Researcher: The target is a DUF2188 domain-containing protein, with this sequence: MSESTVRCWLVKREFGDRNIVTIVYATPDGTQYQRRERSSTALQTGSPVTAAADIPESDLEAVSDDEIRERYATEATRTANQYDPDEPI

The starting antibody Fv, numbered sequentially along its heavy (H:) and light (L:) chains, is: VH: EVKLEESGGGLVQPGGSMKLSCAASGFTFKNHIMNWVRQSPEKGLEWVAEITNGMLGLAIYYAESVKERFTILRDDSKSSVYLQMNSLRAEDTGIYYCSRLKAVTSKGNSLLLDVWGAGTTVTVSS VL: DIQMTQSPTSLSASVGETVTITCRTSENKYLWVTWYQQKQGKSPQVLVYNAKYLLDGVPSRFSGSGSGTQYSLKINSLQPEDFGTYYCQHYHKNRMTFGGGTKLEIK

Predicted structure:
């Protein structure tokens, strides 16, 4: 059986040291997330970063900090307000 | 206690400049998106500007009526948001509030302004 | 930008009456409409979000409805503390627009 997926929205894209980019997708209520770390080169040559991603439930982690949950909920809700799910950002 | 406190208002002549400040306490300021909203008897509440928290890159949005004259700024080390106002006009007169954007997700998603300061008054008079 | 037209601009009513305030948008699109109450000398407070849901602590005599281009706030059995100014507001693509407000006064 295929695992069910959850529509998650882009909440963070942060350019760090050594050309590493942190990308976070979160559920609309901010309670679950998936963190990705990609090189700048991989982003330029790979699939674009889209507004949403459908993520298997087993790949999501719980957000334990109340302030981070609120922050992710805000950003996920903003991203969903602004973009179609498959729109490149 | 979550609190926003505006300051810096006063009387200014048309064409003049003024900088408003808003000090936040009781929450982790750097994680939040902040807005300025003004109020006048003629127009009621009017959104002015928004500055994001930088998670998706720092972004700034302005109402058309203030674009290129006003600049919103934040200083996370001081838990503060500012509004630099230049080339002031009589129609800029009003009470200026800073406010915090919040997502509400319990029964349906929405974005709203959940915390407002008491406001600071700007009077542009010739 | 999406325009919001709020009516009536002012309204006189007695304690115990039921009143309805309306807000119309310039576009027929789903909007996250919020209703705010502002009492004299105070800053606005949220009553209703996403057109129809009451924020926690808001009395059940308030109700919101609407979709598309028309939204309403209904206040059943007005109480003395309900007098003040009411605003509708939407948030869309990082922009907010408020209605012009409705001043609710005691008759």
């Amino acid at each position: 059986m295929s695992e069910s997926t959850v529509r998650c929205w882009l909440v963070k894209r942060e350019f760090g040291d050594r050309n590493i980019v942190t990308i976070v997708y979160a559920t609309p209520d901010g309670t679950q997330y998936q963190r990705r770390e990609r090189s700048s080169t991989a982003l330029q040559t790979g699939s674009p970063v889209t507004a949403a991603a459908d993520i298997p439930e087993s790949d999501l982690e719980a957000v334990s900090d109340d302030e981070i949950r609120e922050r992710y909920a805000t950003e996920a809700t903003r991203t969903a307000n602004q973009y179609d799910p498959d729109e490149p950002i | 206690e979550v609190k926003l406190e505006e300051s810096g208002g006063g009387l200014v002549q048309p064409g003049g400049s003024m900088k408003l400040s808003c000090a936040a306490s009781g929450f982790t300021f750097k994680n939040h998106i902040m807005n300025w909203v003004r109020q006048s008897p003629e127009k009621g509440l009017e959104w002015v500007a928004e500055i994001t928290n930088g998670m998706l890159g720092l972004a700034i949005y302005y109402a058309e009526s203030v674009k290129e004259r006003f600049t919103i700024l934040r200083d996370d080390s001081k838990s503060s948001v500012y509004l630099q106002m230049n080339s002031l006009r009589a129609e800029d007169t009003g009470i200026y509030y800073c406010s915090r954007l919040k997502a509400v997700t319990s029964k349906g998603n929405s974005l709203l302004l959940d915390v407002w300061g008491a406001g600071t008054t700007v009077t542009v008079s010739s | 930008d999406i325009q919001m037209t709020q009516s009536p601009t002012s309204l006189s009513a007695s304690v115990g009456e039921t009143v309805t305030i309306t807000c119309r948008t310039s576009e027929n699109k789903y909007l996250w409409v919020t209703w705010y109450q502002q009492k004299q000398g105070k800053s606005p407070q949220v009553l209703v979000y996403n057109a129809k849901y009451l924020l926690d602590g808001v009395p059940s005599r308030f109700s919101g409805s609407g979709s598309g281009t028309q939204y309403s706030l209904k206040i059943n059995s007005l109480q003395p503390e309900d007098f003040g100014t009411y605003y509708c507001q939407h948030y869309h693509k990082n922009r907010m627009t408020f209605g012009g407000g409705t001043k609710l006064e005691i008759k």

Modeller: All structures and binding outcomes here are computed, not measured.

Researcher: For the first round, which way does H:I33V+H:N53T+H:M55L move binding?

Modeller: Upward: predicted binding improves, and this becomes the parent sequence. In CDR-H2, H:L55 keeps methionine's packing on target K12, R71, Y72 and E75 and its backbone hydrogen bond to R13, but loses V11. H:T53 still hydrogen-bonds to E75. In CDR-H1, H:V33 only grazes R78, where isoleucine packed, and H:T52 now packs there. No single substitution can take the credit.

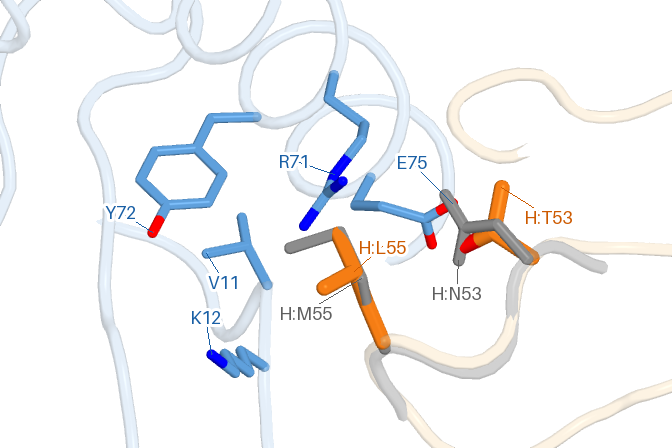
H:M55L and H:N53T beside target V11, K12, R71, Y72 and E75, with old side chains gray, new ones orange and target residues blue. Throughout, dashed lines are the polar contacts of just the one model drawn; some don't hold up in repeat predictions, and the text doesn't count them.

Researcher: Tell me what H:N31D+H:A103F+L:Y91H does to affinity.

Modeller: It lowers predicted affinity sharply, leaving no reliable model of the complex. In the parent, H:N31 hydrogen-bonds to target R71, H:A103 packs against helical A73 and T74, and L:Y91 contacts N81. A phenyl ring may be too large for the alanine's place, but the other substitutions could also be responsible.

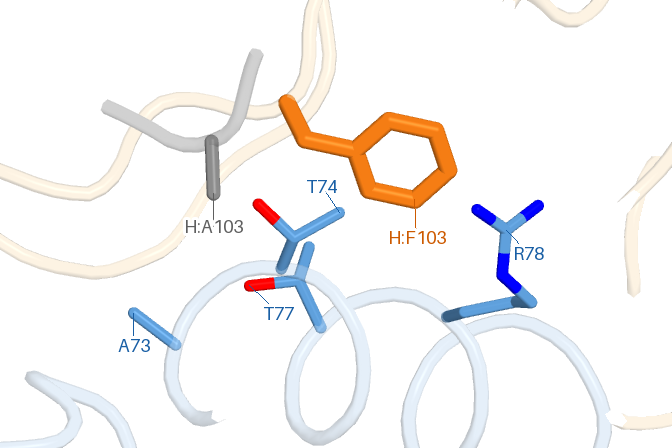
H:A103F with target A73, T74, T77 and R78.

Researcher: How does H:T105L affect recognition of the target?

Modeller: Predicted recognition suffers badly. This CDR-H3 threonine packs on target loop residue D29. Leucine keeps that contact and also reaches A73, so the contacts alone don't explain the drop. A longer, greasy side chain may sit poorly beside the aspartate.

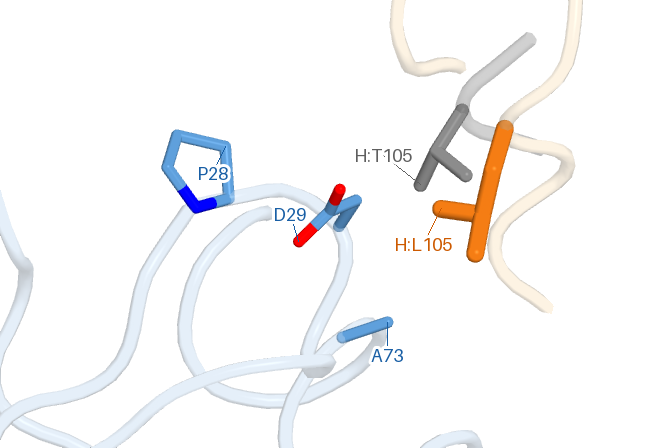
H:T105L with target P28, D29 and A73.

Researcher: Does H:A103V damage or benefit the interface?

Modeller: It likely benefits binding and is carried forward. Valine packs on target A73 and T74 as alanine did, perhaps filling the space more snugly. Elsewhere H:N31 gains a hydrogen bond to E67, while H:T53 loses its bond to E75, and H:L101 and L:Y91 stop packing on R78 and N81, respectively.

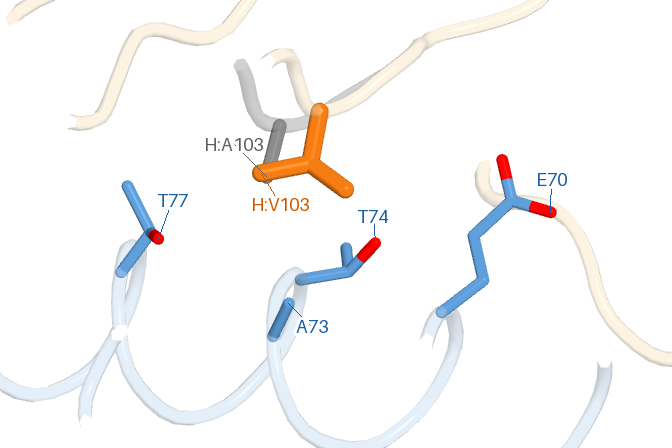
H:A103V with target E70, A73, T74 and T77.

Researcher: In which direction does H:V103L shift binding?

Modeller: Steeply downward, in the prediction. Leucine reaches beyond target A73 and T74 to T77, while H:N109 loses its packing on P28. I infer that the space suits valine, and anything longer displaces the surrounding CDR-H3 loop.

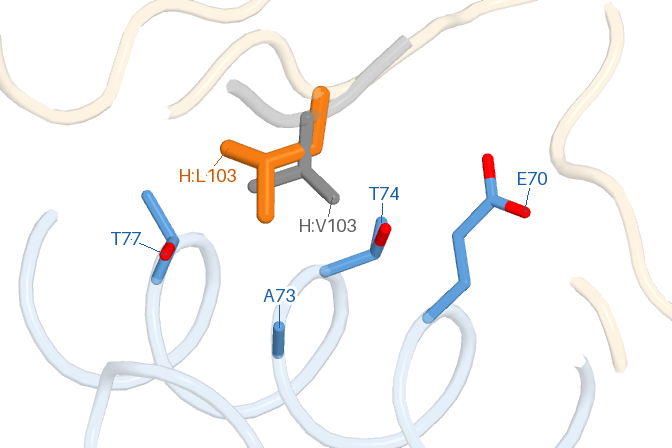
H:V103L with target E70, A73, T74 and T77.

Researcher: What happens to affinity with H:L56M+L:H92Y+L:K93L?

Modeller: Predicted affinity falls. Methionine covers the same target strand residues as H:L56, namely L10, V11 and K12. In CDR-L3, L:Y92 only brushes N81, as histidine did, and L:L93 keeps the backbone hydrogen bond to N81 while adding packing on Q82. These contacts reveal neither the cause nor the substitution responsible.

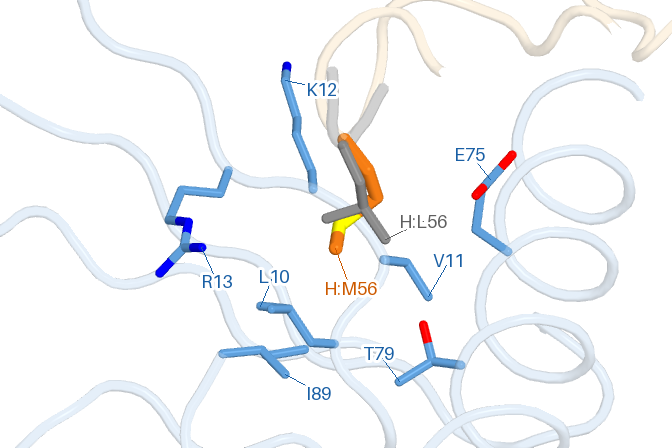
H:L56M with target L10, V11, K12, R13, E75 and T79.

Researcher: Help me understand the effect of H:L56T on recognition.

Modeller: Recognition is predicted to suffer greatly. Threonine still packs on target V11 and K12 but no longer reaches L10, and the salt bridge from H:E50 to R78 disappears. The strand seems to need a longer, nonpolar partner.

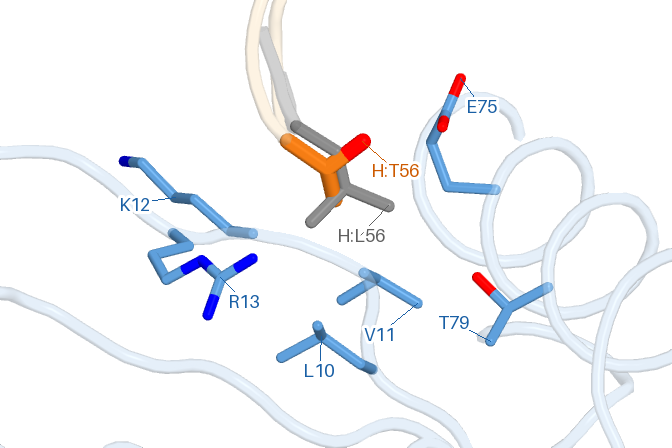
H:L56T with target L10, V11, K12, R13, E75 and T79.

Researcher: Is H:L55M+H:T105V+L:W32Q harmful or helpful to the interface?

Modeller: Neither: binding likely holds, and the parent stays. Methionine keeps the contacts of H:L55 and adds target Y72. H:V105, shaped much like threonine, still packs on D29. In CDR-L1, glutamine gives up tryptophan's packing on T77 and N81. L:Y91 regains packing on N81 and H:N109 loses it on P28, so small effects could be cancelling.

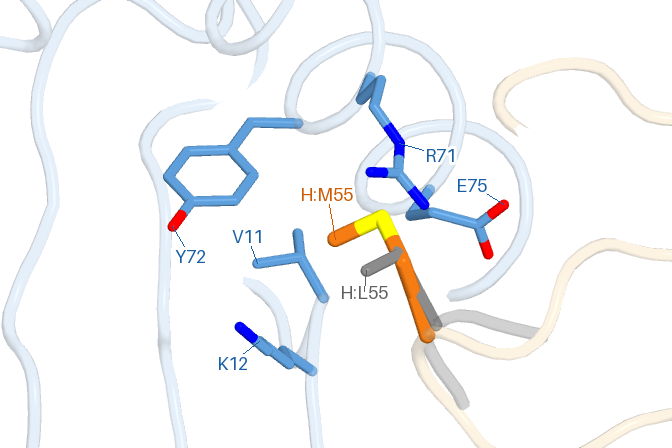
H:L55M with target V11, K12, R71, Y72 and E75.

Researcher: For H:T28I+H:L55F+H:L56R, which way does binding go?

Modeller: Downward: predicted binding deteriorates. In CDR-H1, H:I28 packs on target E67 but cannot keep threonine's hydrogen bond. H:F55 retains R71 and the backbone bond to R13, losing K12 and E75. H:R56 gains a salt bridge with E75 and a hydrogen bond to T79, but leaves K12 and brings positive charge near R78. Despite gains elsewhere, H:N31 loses its hydrogen bonds and H:E50 its salt bridge. The blame can't be apportioned.

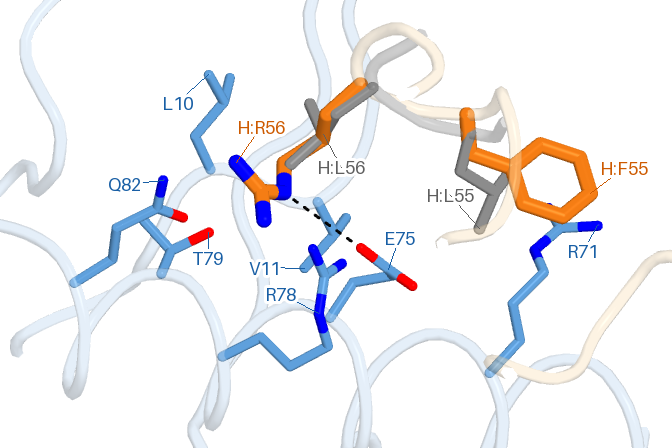
H:L56R and H:L55F with target L10, V11, R71, E75, R78, T79 and Q82.

Researcher: Tell me what H:T52S+L:K29I+L:N94S does to affinity.

Modeller: It leaves predicted affinity about unchanged, so it isn't adopted. Either residue at H:52 only skims target R78, and neither at L:29 makes a lasting contact. The shorter L:S94 loses asparagine's hydrogen bonds to R78 and Q82. New packing by H:V33 on R78 and L:Y91 on N81 may compensate.

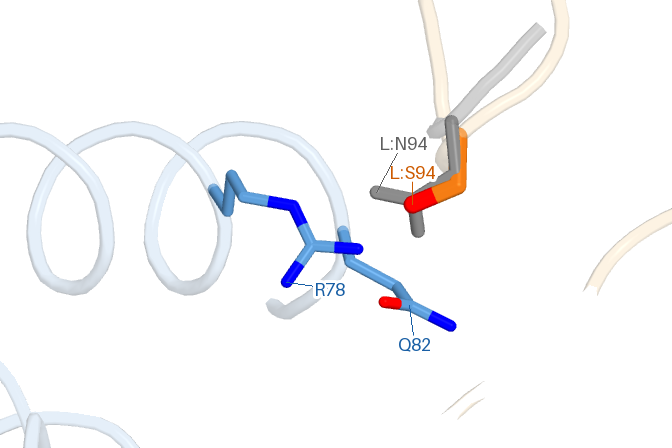
L:N94S with target R78 and Q82.

Researcher: How well does the binder recognise the target with H:L111Y?

Modeller: Far less well, by prediction, with no dependable bound structure. This CDR-H3 leucine packs against T77 and R78 on the target helix. Tyrosine's larger, rigid ring probably cannot fit the same space.

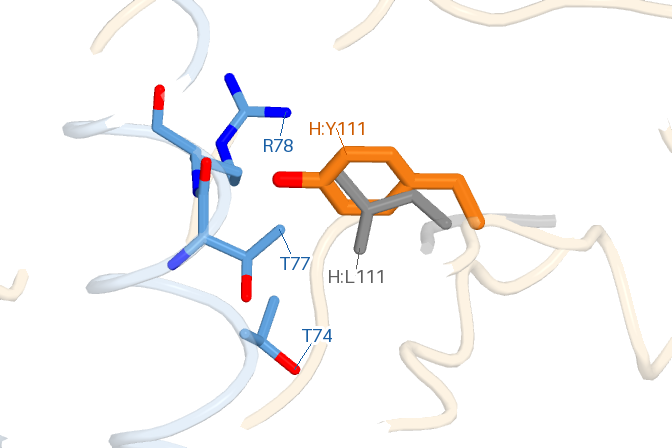
H:L111Y with target T74, T77 and R78.

Researcher: Would H:L101F damage the interface or benefit it?

Modeller: Binding likely suffers. Leucine at this CDR-H3 position hardly meets target R78, whereas phenylalanine packs on it. H:V33 also gains packing on R78, and L:Y91 on N81. The added contacts don't explain the decline, though the ring may crowd its neighbours.

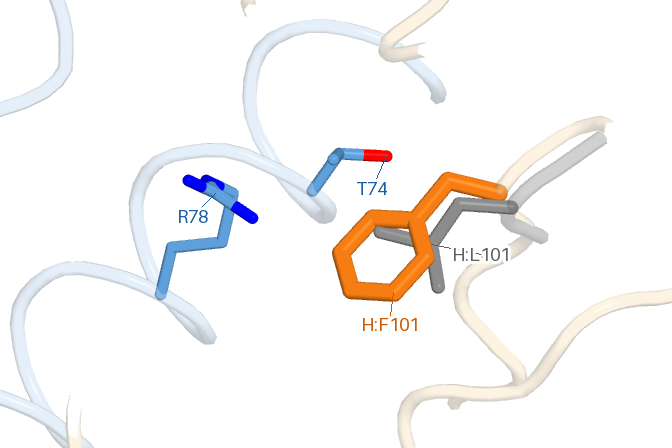
H:L101F with target T74 and R78.

Researcher: What direction does binding take with H:E50S+H:L55A+L:H92S?

Modeller: Predicted binding drops steeply, and no convincing complex emerges. Serine cannot make the salt bridge from H:E50 to target R78, and alanine removes most of the side chain that H:L55 lays against K12, R71 and E75. L:H92 only grazes N81 in the parent, so I suspect the heavy-chain substitutions, though neither is isolated.

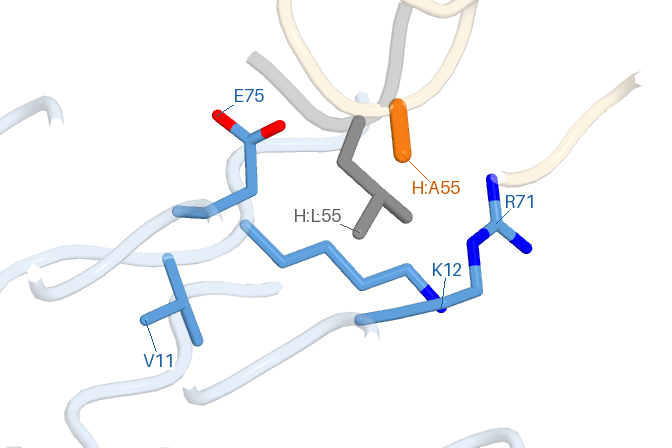
H:L55A, with the variant laid onto the parent's pose, beside target V11, K12, R71 and E75.

Researcher: And what does H:L111S do to affinity?

Modeller: It greatly lowers expected affinity, again without a trustworthy docked model. Small, polar serine presumably cannot replace leucine's packing on target T77 and R78. Taken with the tyrosine result, this suggests a need for a medium-sized nonpolar side chain.

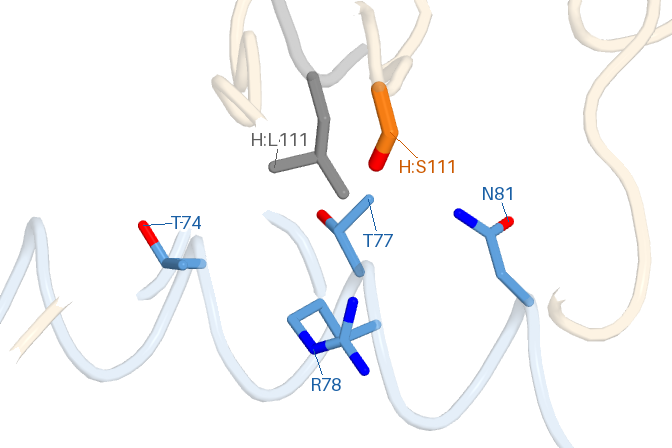
H:L111S with target T74, T77, R78 and N81.

Researcher: What is the effect of L:W32Q alone on recognition?

Modeller: Predicted recognition looks essentially the same, and the parent is kept. Tryptophan's packing on target T77 and N81 goes, glutamine finds no stable partner, and L:Y91 picks up packing on N81. The large ring appears dispensable.

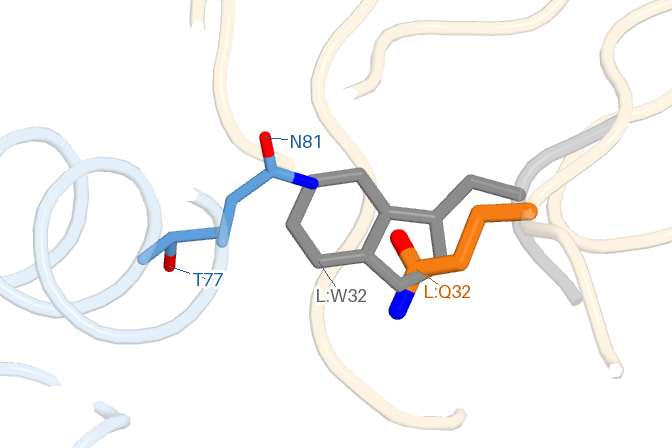
L:W32Q with target T77 and N81.

Researcher: Does L:W32Y hurt or help the interface?

Modeller: Binding likely holds, so the parent stands. Tyrosine packs on target T77 and N81 just as tryptophan does. Keeping an aromatic ring here seems to matter as little as removing it.

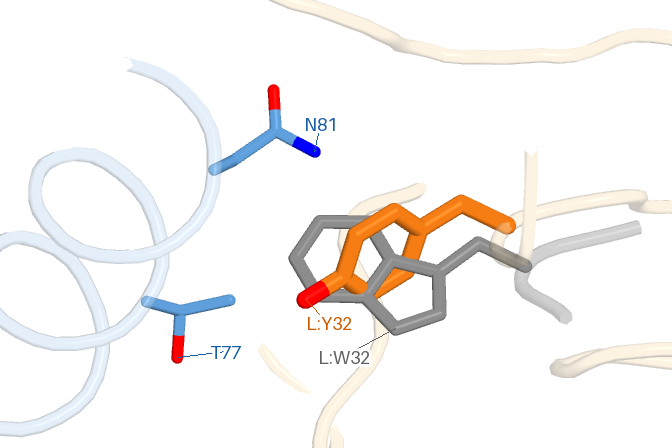
L:W32Y with target T77 and N81.

Researcher: For L:W32E, which way does binding move?

Modeller: Upward: predicted binding improves, and this becomes the parent sequence. Glutamate gives up the packing on target T77 and N81 and makes no persistent contact itself. Elsewhere, framework H:Y61 gains a hydrogen bond to Q82, H:L111 packs on T74 and L:Y30 on A80, while hydrogen bonds from L:K93 to N81 and L:N94 to R78 are lost. Since similarly sized glutamine is neutral in effect, I infer that the negative charge helps indirectly, perhaps by resettling nearby loops.

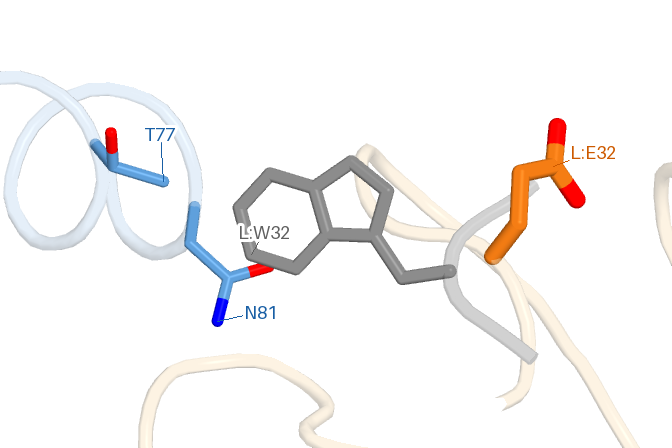
L:W32E with target T77 and N81.

Researcher: Tell me what H:N109F does to affinity.

Modeller: It lowers predicted affinity markedly. This CDR-H3 asparagine links a target loop and helix, hydrogen-bonding to the P28 backbone and to T77. Phenylalanine packs on P28 and D29 but can make neither bond. H:K102 also loses packing on E70, H:L111 loses T74, and L:N94 loses a hydrogen bond to N81. The polar link seems important for seating the loop.

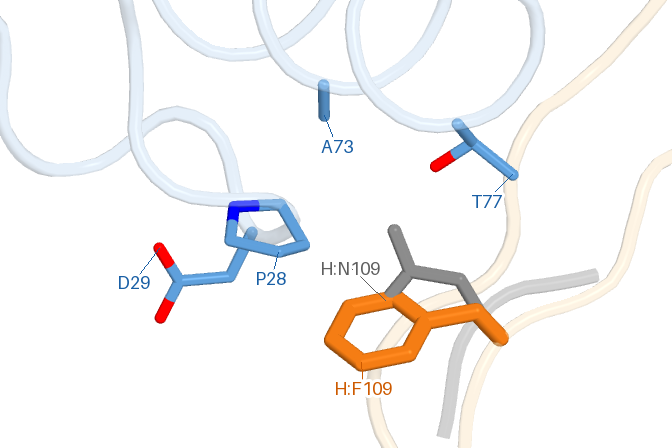
H:N109F with target P28, D29, A73 and T77.

Researcher: Which design is best overall?

Modeller: The one carrying H:I33V+H:N53T+H:M55L+H:A103V+L:W32E. It is predicted to bind far better than the start, with a confidently modelled interface. Its sequence is: VH: EVKLEESGGGLVQPGGSMKLSCAASGFTFKNHVMNWVRQSPEKGLEWVAEITTGLLGLAIYYAESVKERFTILRDDSKSSVYLQMNSLRAEDTGIYYCSRLKVVTSKGNSLLLDVWGAGTTVTVSS VL: DIQMTQSPTSLSASVGETVTITCRTSENKYLEVTWYQQKQGKSPQVLVYNAKYLLDGVPSRFSGSGSGTQYSLKINSLQPEDFGTYYCQHYHKNRMTFGGGTKLEIK

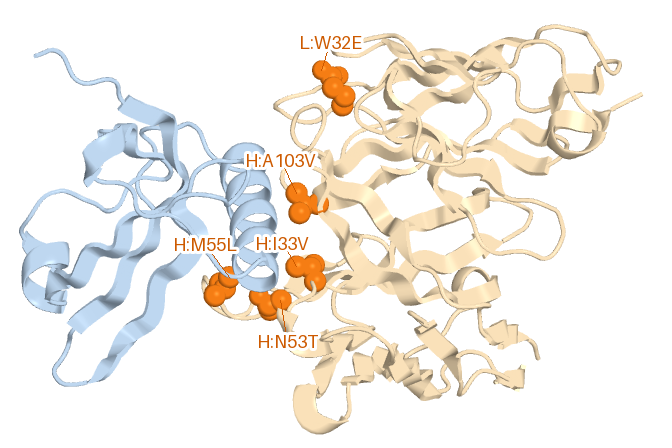
The whole final complex, with the target pale blue, the binder pale orange and side chains that differ from the start as orange spheres.

Researcher: What does this target want from a binder?

Modeller: The predictions favor closely sized side chains along the target's helical stretch from E67 to Q82 and the neighbouring strand. That means valine at H:103 against A73 and T74, leucine at H:111 against T74, T77 and R78, and leucine at H:56 against L10, V11 and K12. H:55 suits leucine or methionine, with its backbone bonded to R13, and H:105 suits compact threonine or perhaps valine beside D29.

Among polar contacts, asparagine at H:109, bridging P28 and T77, has the clearest support. The best model also pairs H:E50 with R78 and H:K102 with E70, and has H:T28 and H:N31 hydrogen-bonding at the E67 and R71 end, though none of these is varied alone. The light chain covers the N81 end, where glutamate is favored at L:32 without a steady contact of its own.

The predictions argue against aromatic rings at H:101, H:109 and H:111, leucine at H:103 and H:105, and small polar residues at H:56 and H:111. Touching more of the target does not by itself improve predicted binding.